Antibody Fv designs against a Streptomyces GDSL-like lipase/acylhydrolase

The target was a GDSL-like Lipase/Acylhydrolase family protein from Streptomyces: MTAPQADGVPAQLDALDRGTDLVTVTIGGNDIGFSTVLGTCVQLMSGNPGGTPCQTHYTGTGTDRITDAIAETGPKVAQVLRGIHRRAPHARVVVVGYPDLFPDDGVGCTSRSVPLAAGDFAWLRDKEKELNAMLARQARHSGARYVNTYTATVGHDLCKPTGERWIETFAPETPAAPVHPNAAGERAMATAVEGTLAHHGRHH

The starting Fv, numbered sequentially along each chain, was: VH: QVQLVQSGAEVKKPGSSVKVSCKASGYTFSSSAMHWVRQAPGQGLEWIGYILLIDGYTEYNQKFKDKATITADESTNTAYMELSSLRSEDTAVYYCARVYNLEEYWGQGTLVTVSS VL: DIQMTQSPSTLSASVGDRVTITCSASSSVRYVHWYQQKPGKAPKLLIYTTNKLESGVPARFSGSGSGTEFTLTISSLQPDDFATYYCHQSSSNPKTFGQGTKVEVK

Structure prediction before any mutation:
């Protein structure tokens, strides 16, 4: 059965009702085509492994196409957040940002397990920061809380050694998907969410 | 194991077109770039262009931009290169090459002969 | 376009000889790749990113260089090494190959 691939979030909205107390959501990555961006960067790396072939590809027309896609996604995020408020008008809504996937200092770790060109790490880090900034703005404008999972995960990006990384490489050593949080990463993100929920009454 | 199997030799008249196929196996087709390279008889190698299989983006050597069209069909794991308006100087062996993560695998080559 | 010029175009050598092939780029490139081709066969990658051996390539092959000058060396030529060798740059489009160096039996 191909359920209409409710592109995730609309199907989640159908499960909400007036009794729902809490909604956590992470969105926007599909709308900017993040997995396609990573795949493109991977496919371009061998041509110029020390340079910025992926950044050049996405900026070759004079604008950064991923920055543009992030900007275009803002209204869609706002629409989702409005839909949550309509269906669960008493729920606390929490927009959860993306954790630190790439080195915060921009220093790459090109290898067989991380097949990204050395110069593209800084650009990818910047695109992730732009996505998180857009999500934080949309949460603020919609009366939702934003959970910053990036800061709490700095130092544990996919370039870190086994045991230190909380984000798996393109060749995972744990059950987590490539370039996704492993168990330690998921715990860190959950801790950040819980901290935000506990802080709720203080910020009024 | 990675294999690239190309279509058989073609003999064509000037002004016609030809479509060369490159069927891939042994890897996830959409994870790699596919390049096309030609070699005229007794000559060196010339890069024609590539396709990024993740989304179908193509880039061409400007020399071949009006000559070659690179496509792919994910349902059959096959890349194609069509050459139009063939001239005698287009007589060459045409290769496909899978390029991923500093690894390369080449097809066996397809001889296209253009003669009147 | 970056032109890659190989020297020599043809080289006669005997088994056991040290063979050196040079590749000059018309402007600076970050690295080159080296390929071996035998008649009727597709090119085979030997050396990638200037000095790294592809899997299964014998240690008698080595590469070096930077900027505009690059070298492929075969330390002791074997019967299997009589072939044509190409250098290749892919740092700048269009990607370009040297004209080739044929290594043939003396």
């Amino acid at each position: 059965m191909t359920a209409p691939q409710a592109d995730g979030v609309p199907a989640q909205l159908d499960a909400l009702d007036r009794g729902t107390d809490l909604v956590t959501v992470t969105i926007g990555g599909n709308d900017i085509g993040f997995s396609t961006v990573l795949g493109t960067c991977v496919q371009l790396m061998s041509g110029n492994p020390g340079g910025t072939p992926c950044q050049t590809h996405y900026t070759g027309t004079g604008t950064d196409r991923i920055t543009d896609a992030i900007a275009e996604t803002g209204p869609k995020v706002a629409q989702v957040l409005r839909g949550i408020h309509r269906r669960a008008p008493h729920a606390r809504v929490v927009v959860v940002g993306y954790p630190d996937l790439f080195p915060d200092d921009g220093v790459g770790c090109t290898s067989r397990s991380v097949p990204l060109a050395a110069g593209d790490f800084a650009w990818l880090r910047d695109k992730e920061k732009e996505l998180n900034a857009m999500l934080a703005r949309q949460a603020r404008h919609s009366g939702a809380r934003y959970v910053n999972t990036y800061t709490a995960t700095v130092g544990h990006d996919l370039c870190k050694p086994t045991g230190e990384r909380w984000i798996e490489t393109f060749a995972p050593e744990t059950p987590a998907a490539p370039v996704h949080p492993n168990a330690a990463g998921e715990r860190a993100m959950a801790t950040a969410v819980e901290g935000t929920l506990a802080h709720h009454g203080r910020h009024h | 194991q990675v294999q690239l199997v190309q279509s058989g030799a073609e003999v064509k008249k000037p002004g016609s077109s030809v479509k060369v196929s490159c069927k891939a196996s042994g890897y996830t087709f959409s994870s790699s770039a596919m390049h096309w390279v030609r070699q005229a008889p007794g000559q060196g190698l010339e890069w024609i262009g590539y396709i990024l299989l993740i989304d179908g983006y193509t880039e061409y050597n400007q020399k071949f931009k009006d000559k070659a069209t690179i496509t792919a069909d994910e349902s059959t794991n096959t890349a194609y290169m069509e050459l139009s308006s063939l001239r005698s100087e287009d007589t060459a062996v045409y290769y496909c090459a899978r390029v991923y993560n500093l690894e390369e695998y080449w097809g066996q080559g397809t001889l296209v002969t253009v003669s009147s | 376009d970056i032109q890659m010029t190989q020297s020599p175009s043809t080289l006669s050598a005997s088994v056991g000889d040290r063979v050196t092939i040079t590749c000059s780029a018309s402007s600076s490139v970050r690295y080159v790749h080296w390929y071996q081709q035998k008649p009727g066969k597709a090119p085979k990658l030997l050396i990638y990113t200037t000095n790294k051996l592809e899997s299964g390539v014998p240690a008698r092959f080595s590469g070096s260089g930077s900027g505009t000058e690059f070298t492929l060396t075969i330390s002791s030529l074997q019967p299997d090494d009589f072939a044509t060798y190409y250098c290749h740059q892919s740092s700048s489009n269009p990607k370009t190959f040297g004209q080739g160096t044929k290594v043939e039996v003396k």

All structures and binding effects were predicted from computer models, and none was measured.

Following VH Ala33Val/Asn101Leu, the Fv was predicted to bind far more weakly than the starting design. Ala33 in CDR-H1 had only grazed target Gln43. Asn101 in CDR-H3 had packed on target Arg112 and Pro115, hydrogen bonding through its backbone to Ser46 and Arg112 and through its side chain to the Arg112 backbone. The variant could not be placed reliably. Leucine cannot make that side-chain bond, a plausible cause, but valine may have contributed. Both swaps were dropped.

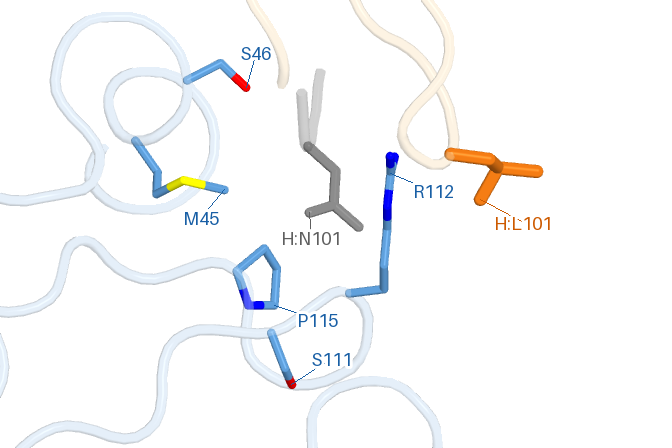
VH Asn101Leu laid onto the earlier pose, with the old side chain gray, the new one orange, and target residues including Ser46, Arg112 and Pro115 blue. Here and below, any dashes link polar atoms that lie close in one sampled model; only those that persist from model to model count as bonds in the text.

With VH Ile54Lys/VL Arg30Lys, the Fv was expected to bind much less tightly. Ile54 in CDR-H2 had rested on target Thr36, Gly39, Thr40 and Gln43, with a backbone hydrogen bond to Gln43. Arg30 in CDR-L1 had packed on target Gly50 and bonded to its backbone. No trustworthy pose emerged, and this design alone could not show which lysine was responsible. The starting design remained the incumbent.

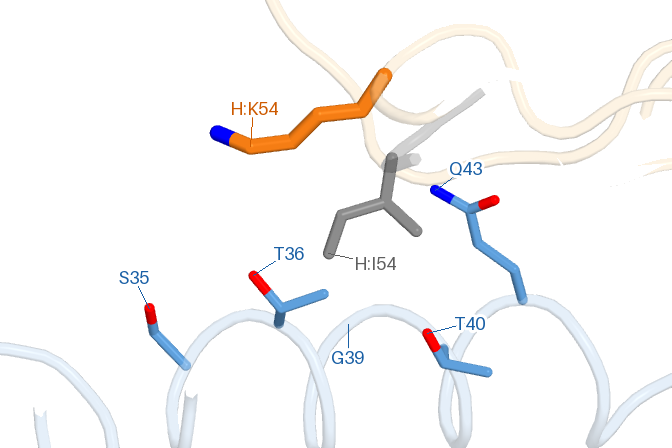
VH Ile54Lys laid onto the earlier pose, near target Thr36, Gly39, Thr40 and Gln43.

VL Arg30Lys was then made alone, and predicted affinity fell sharply. The model again found no dependable pose. Lysine keeps the charge but lacks arginine's flat guanidinium group and several of its hydrogen-bond donors, which may have mattered beside target Gly50. This swap was enough to account for the previous result, leaving the effect of VH Lys54 unknown. Arg30 stayed.

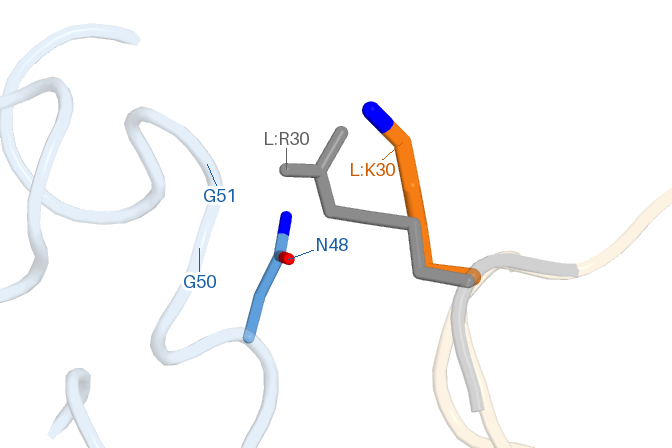
VL Arg30Lys laid onto the earlier pose, beside target Asn48, Gly50 and Gly51.

With VL Lys95Gln, the Fv likely ranked above the incumbent as a binder. Lys95 in CDR-L3 had made no consistent contact, whereas Gln95 hydrogen bonded to the backbone of target Gly47. A neutral amide seemed to suit this exposed backbone better than a long, charged side chain. VH Leu102 also gained packing on target Arg112, and VL Tyr31 traded target Pro49 for Thr110. VL Arg30 lost its bond to Gly50, so that bond alone probably did not explain the need for arginine. This design became the incumbent.

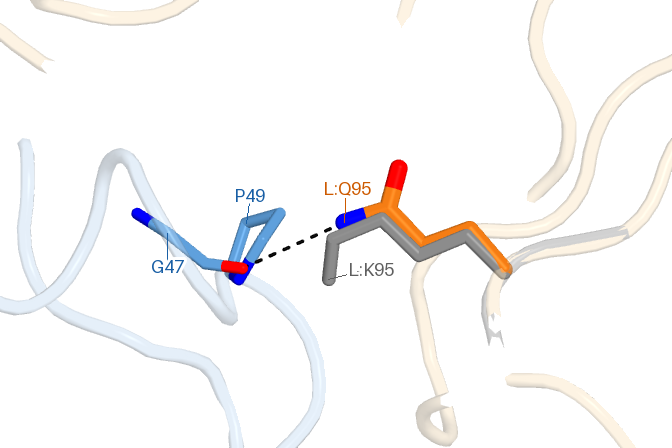
VL Lys95Gln near target Gly47 and Pro49, with the old binder laid onto the new pose.

VL Ser91Tyr made predicted binding far weaker. Ser91 in CDR-L3 had sat at the edge of target Asn48, Gly50 and Gly51, and with tyrosine the complex had no reliable pose. There may have been too little room for a large ring against this loop. The swap was discarded.

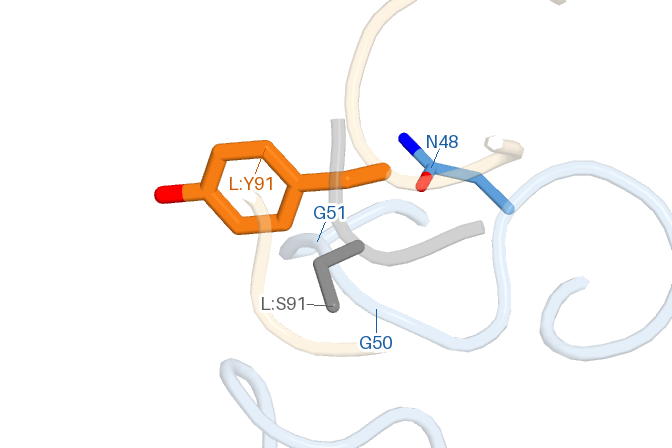
VL Ser91Tyr beside target Asn48, Gly50 and Gly51.

Following VH Leu52Pro, the modelled Fv bound more weakly. Leu52 in CDR-H2 had packed on Leu44 in the target's helix, and proline touched both Gln43 and Leu44. However, VH Ala33 lost its packing on target Ser46, and the VH Asn101 side chain lost its bond to the Arg112 backbone. Proline's rigid ring may have shifted the loop and unsettled contacts elsewhere. Leucine was retained.

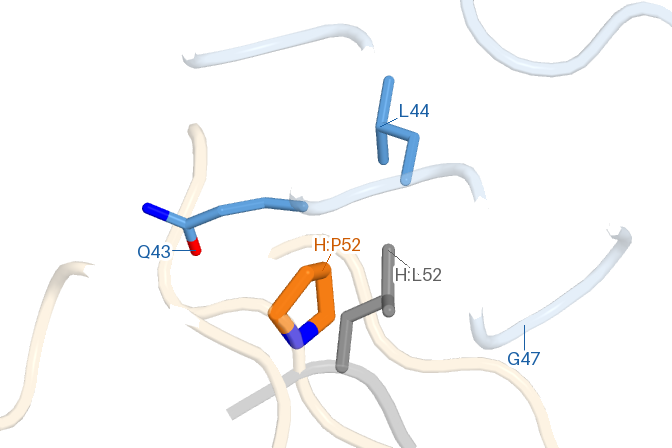
VH Leu52Pro with target Gln43, Leu44 and Gly47.

With VL Ser90Asp, the Fv was expected to bind more tightly. Ser90 in CDR-L3 had packed on target Pro49 and shared a backbone-to-backbone hydrogen bond with Gly50. Aspartate kept both, added a backbone bond with Gly51, and bonded to the Gly50 backbone through its side chain. A short carboxylate readily accepts bonds from the exposed backbone NH groups of a glycine loop, which probably helped. VL Arg30 also regained its bond to Gly50. The swap joined Gln95 in the incumbent.

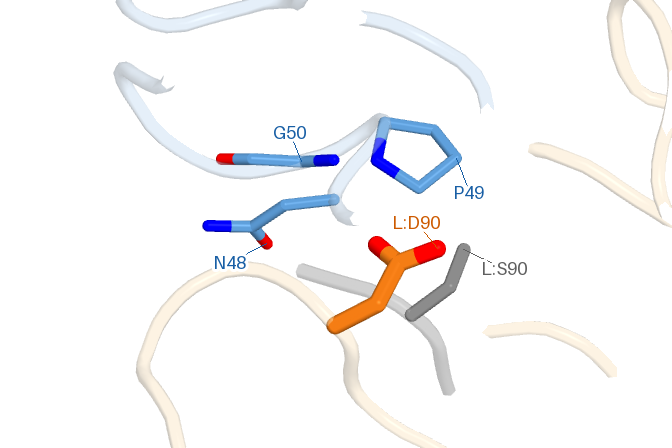
VL Ser90Asp against target Asn48, Pro49 and Gly50.

The Fv was modified by VH Leu102Gly/VL Ser91Arg, and its computed affinity dropped steeply. Leu102 in CDR-H3 had packed on target Pro49, Thr110 and Ser111, with a backbone bond to Arg112, while Ser91 only brushed Gly50 and Gly51. The variant's placement was uncertain. Glycine removed a central hydrophobic side chain, and arginine put bulk where tyrosine had already fared badly. Either could have caused the loss, and neither was kept.

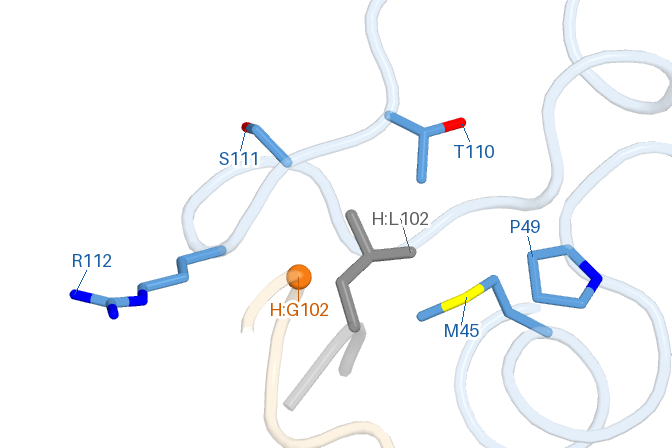
VH Leu102Gly among target Met45, Pro49, Thr110, Ser111 and Arg112.

With VH Ile54Phe/VL Ser91Thr, the Fv likely ranked above the incumbent. Ile54 by then made only slight contact with target Gln43, whereas phenylalanine packed on Gln43 and Leu44. Like serine, Thr91 merely skimmed target Gly50 and Gly51. Elsewhere, VH Leu102 regained packing on target Arg112, and VL Asp90 lost some contact with Pro49 and Gly50. The ring's longer reach onto the helix was a plausible source of the gain, but neither swap was tested alone. Both were carried forward.

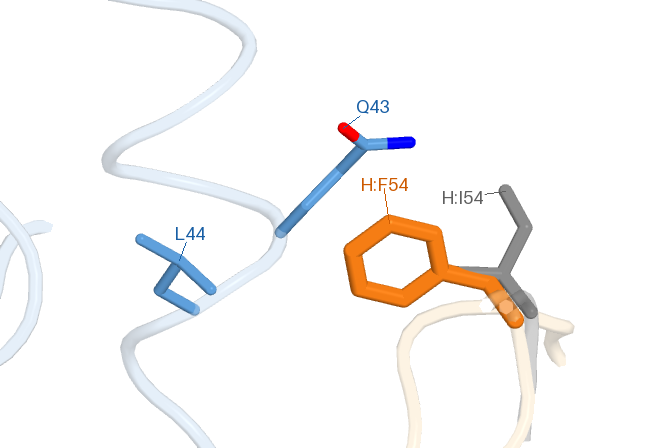
VH Ile54Phe against target Gln43 and Leu44.

VL Glu54Arg made predicted binding weaker. Glu54 in CDR-L2 had formed a salt bridge with target Arg112, while arginine found no lasting partner. VH Asn101 also lost hydrogen bonds to target Ser46 and Arg112. Replacing an opposite charge with a like one was the probable cause, and glutamate stayed.

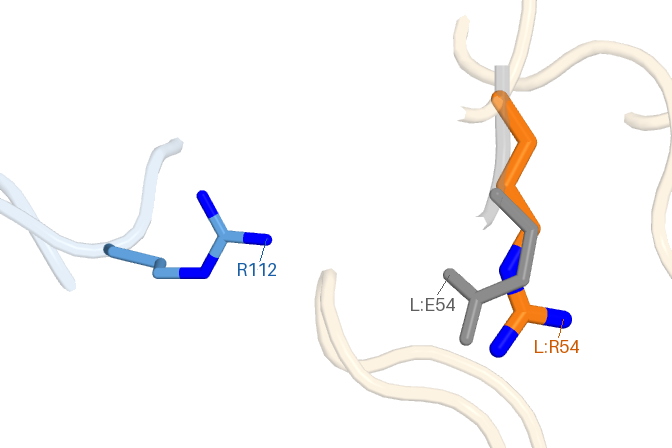
VL Glu54Arg near target Arg112.

Following VL Thr49Ser, the Fv was predicted to bind more weakly. Both residues at this CDR-L2 position only grazed target Thr110, so the direct contacts did not explain the result. Losing the methyl group may have affected the neighbors, as VL Tyr31 lost its bonds to the backbone of target Pro49 and Gly50. Threonine was kept.

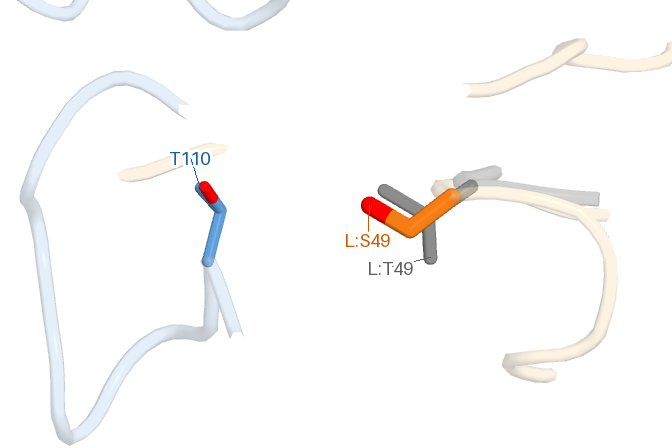
VL Thr49Ser near target Thr110.

With VL Tyr31Ile, the Fv was expected to bind more tightly. Tyr31 in CDR-L1 had packed on target Gly50 and hydrogen bonded to the backbone of Pro49 and Gly50. Isoleucine gave up those bonds and packed on both residues, suggesting that a compact hydrophobic side chain fitted the proline-glycine turn better. VH Leu102 gained packing on target Met45 and Thr110, although the same gain had appeared in the weaker Thr49Ser design. The variant became the incumbent.

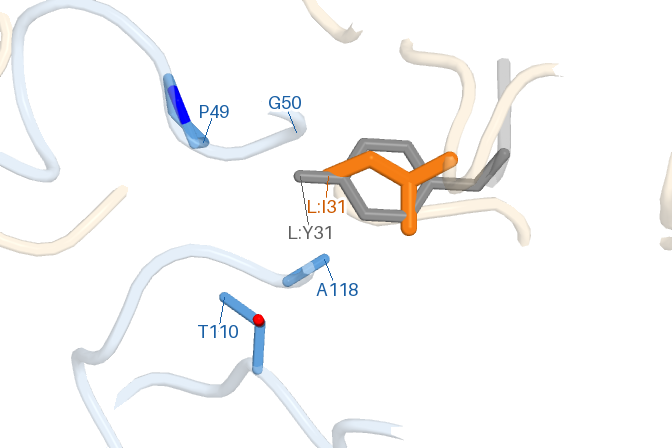
VL Tyr31Ile with target Pro49, Gly50, Thr110 and Ala118.

The Fv was modified by VL Lys52Glu/Asn93Gly, and its predicted affinity held roughly steady. Lys52 in CDR-L2 had packed on target Ser111, and Asn93 in CDR-L3 had hydrogen bonded to target Asn48. Neither replacement kept a regular contact. Those interactions may have contributed little, or the swaps may have offset each other. The incumbent was unchanged.

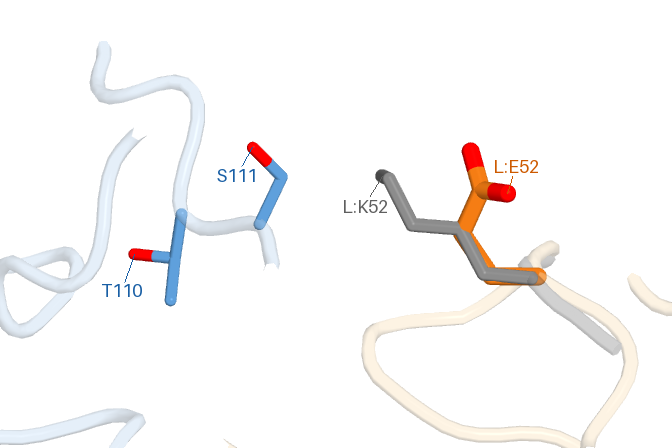
VL Lys52Glu near target Thr110 and Ser111.

With VH Tyr100Leu, the Fv likely ranked alongside the incumbent. Tyrosine and leucine at this CDR-H3 position both made only marginal contact with target Ser46, so the aromatic ring seemed to add little in this pose. The swap was not adopted.

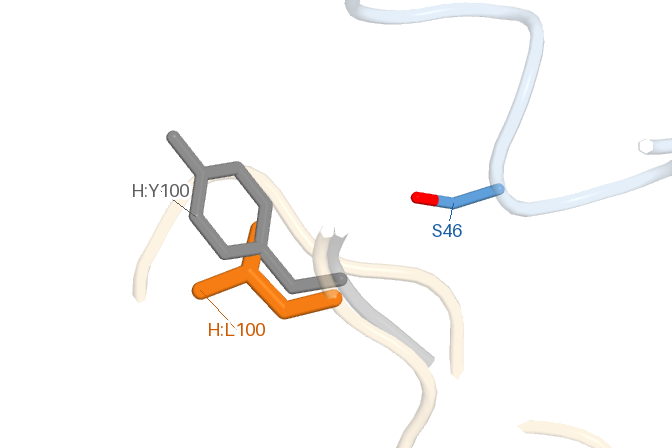
VH Tyr100Leu near target Ser46.

The best design combined VH Ile54Phe with VL Tyr31Ile/Ser90Asp/Ser91Thr/Lys95Gln. It had a confidently modelled interface and was predicted to bind far better than the starting Fv.

Its sequence was: VH: QVQLVQSGAEVKKPGSSVKVSCKASGYTFSSSAMHWVRQAPGQGLEWIGYILLFDGYTEYNQKFKDKATITADESTNTAYMELSSLRSEDTAVYYCARVYNLEEYWGQGTLVTVSS VL: DIQMTQSPSTLSASVGDRVTITCSASSSVRIVHWYQQKPGKAPKLLIYTTNKLESGVPARFSGSGSGTEFTLTISSLQPDDFATYYCHQDTSNPQTFGQGTKVEVK

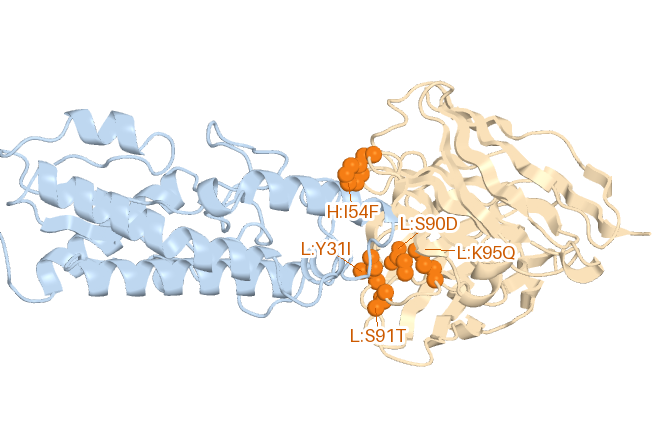
The whole final complex, with the target pale blue, the Fv pale orange and the side chains that differ from the start shown as orange spheres.

Overall, the predictions favored a binder that gripped the target's Gln43 to Gly47 helix, the following Asn48 to Gly51 loop, and the Thr110 to Arg112 loop. On the helix, they favored hydrophobic packing from VH Leu52 and probably VH Phe54. Along Gly47 to Gly51, they favored polar groups able to bond to exposed backbone, namely an amide at VL 95, a carboxylate at VL 90 and arginine at VL 30. These sat alongside a compact hydrophobic residue at VL 31 and a small one at VL 91.

Target Arg112 was best met by an acid at VL 54. VH Asn101 hydrogen bonded to that arginine and VH Leu102 packed between the two loops, and both looked worth keeping, although each was changed only as part of a pair. VH 100, and possibly VL 52 and VL 93, appeared tolerant. The predictions disfavored lysine at VL 30, bulk at VL 91, a positive charge at VL 54, proline at VH 52 and trimming VL Thr49 to serine.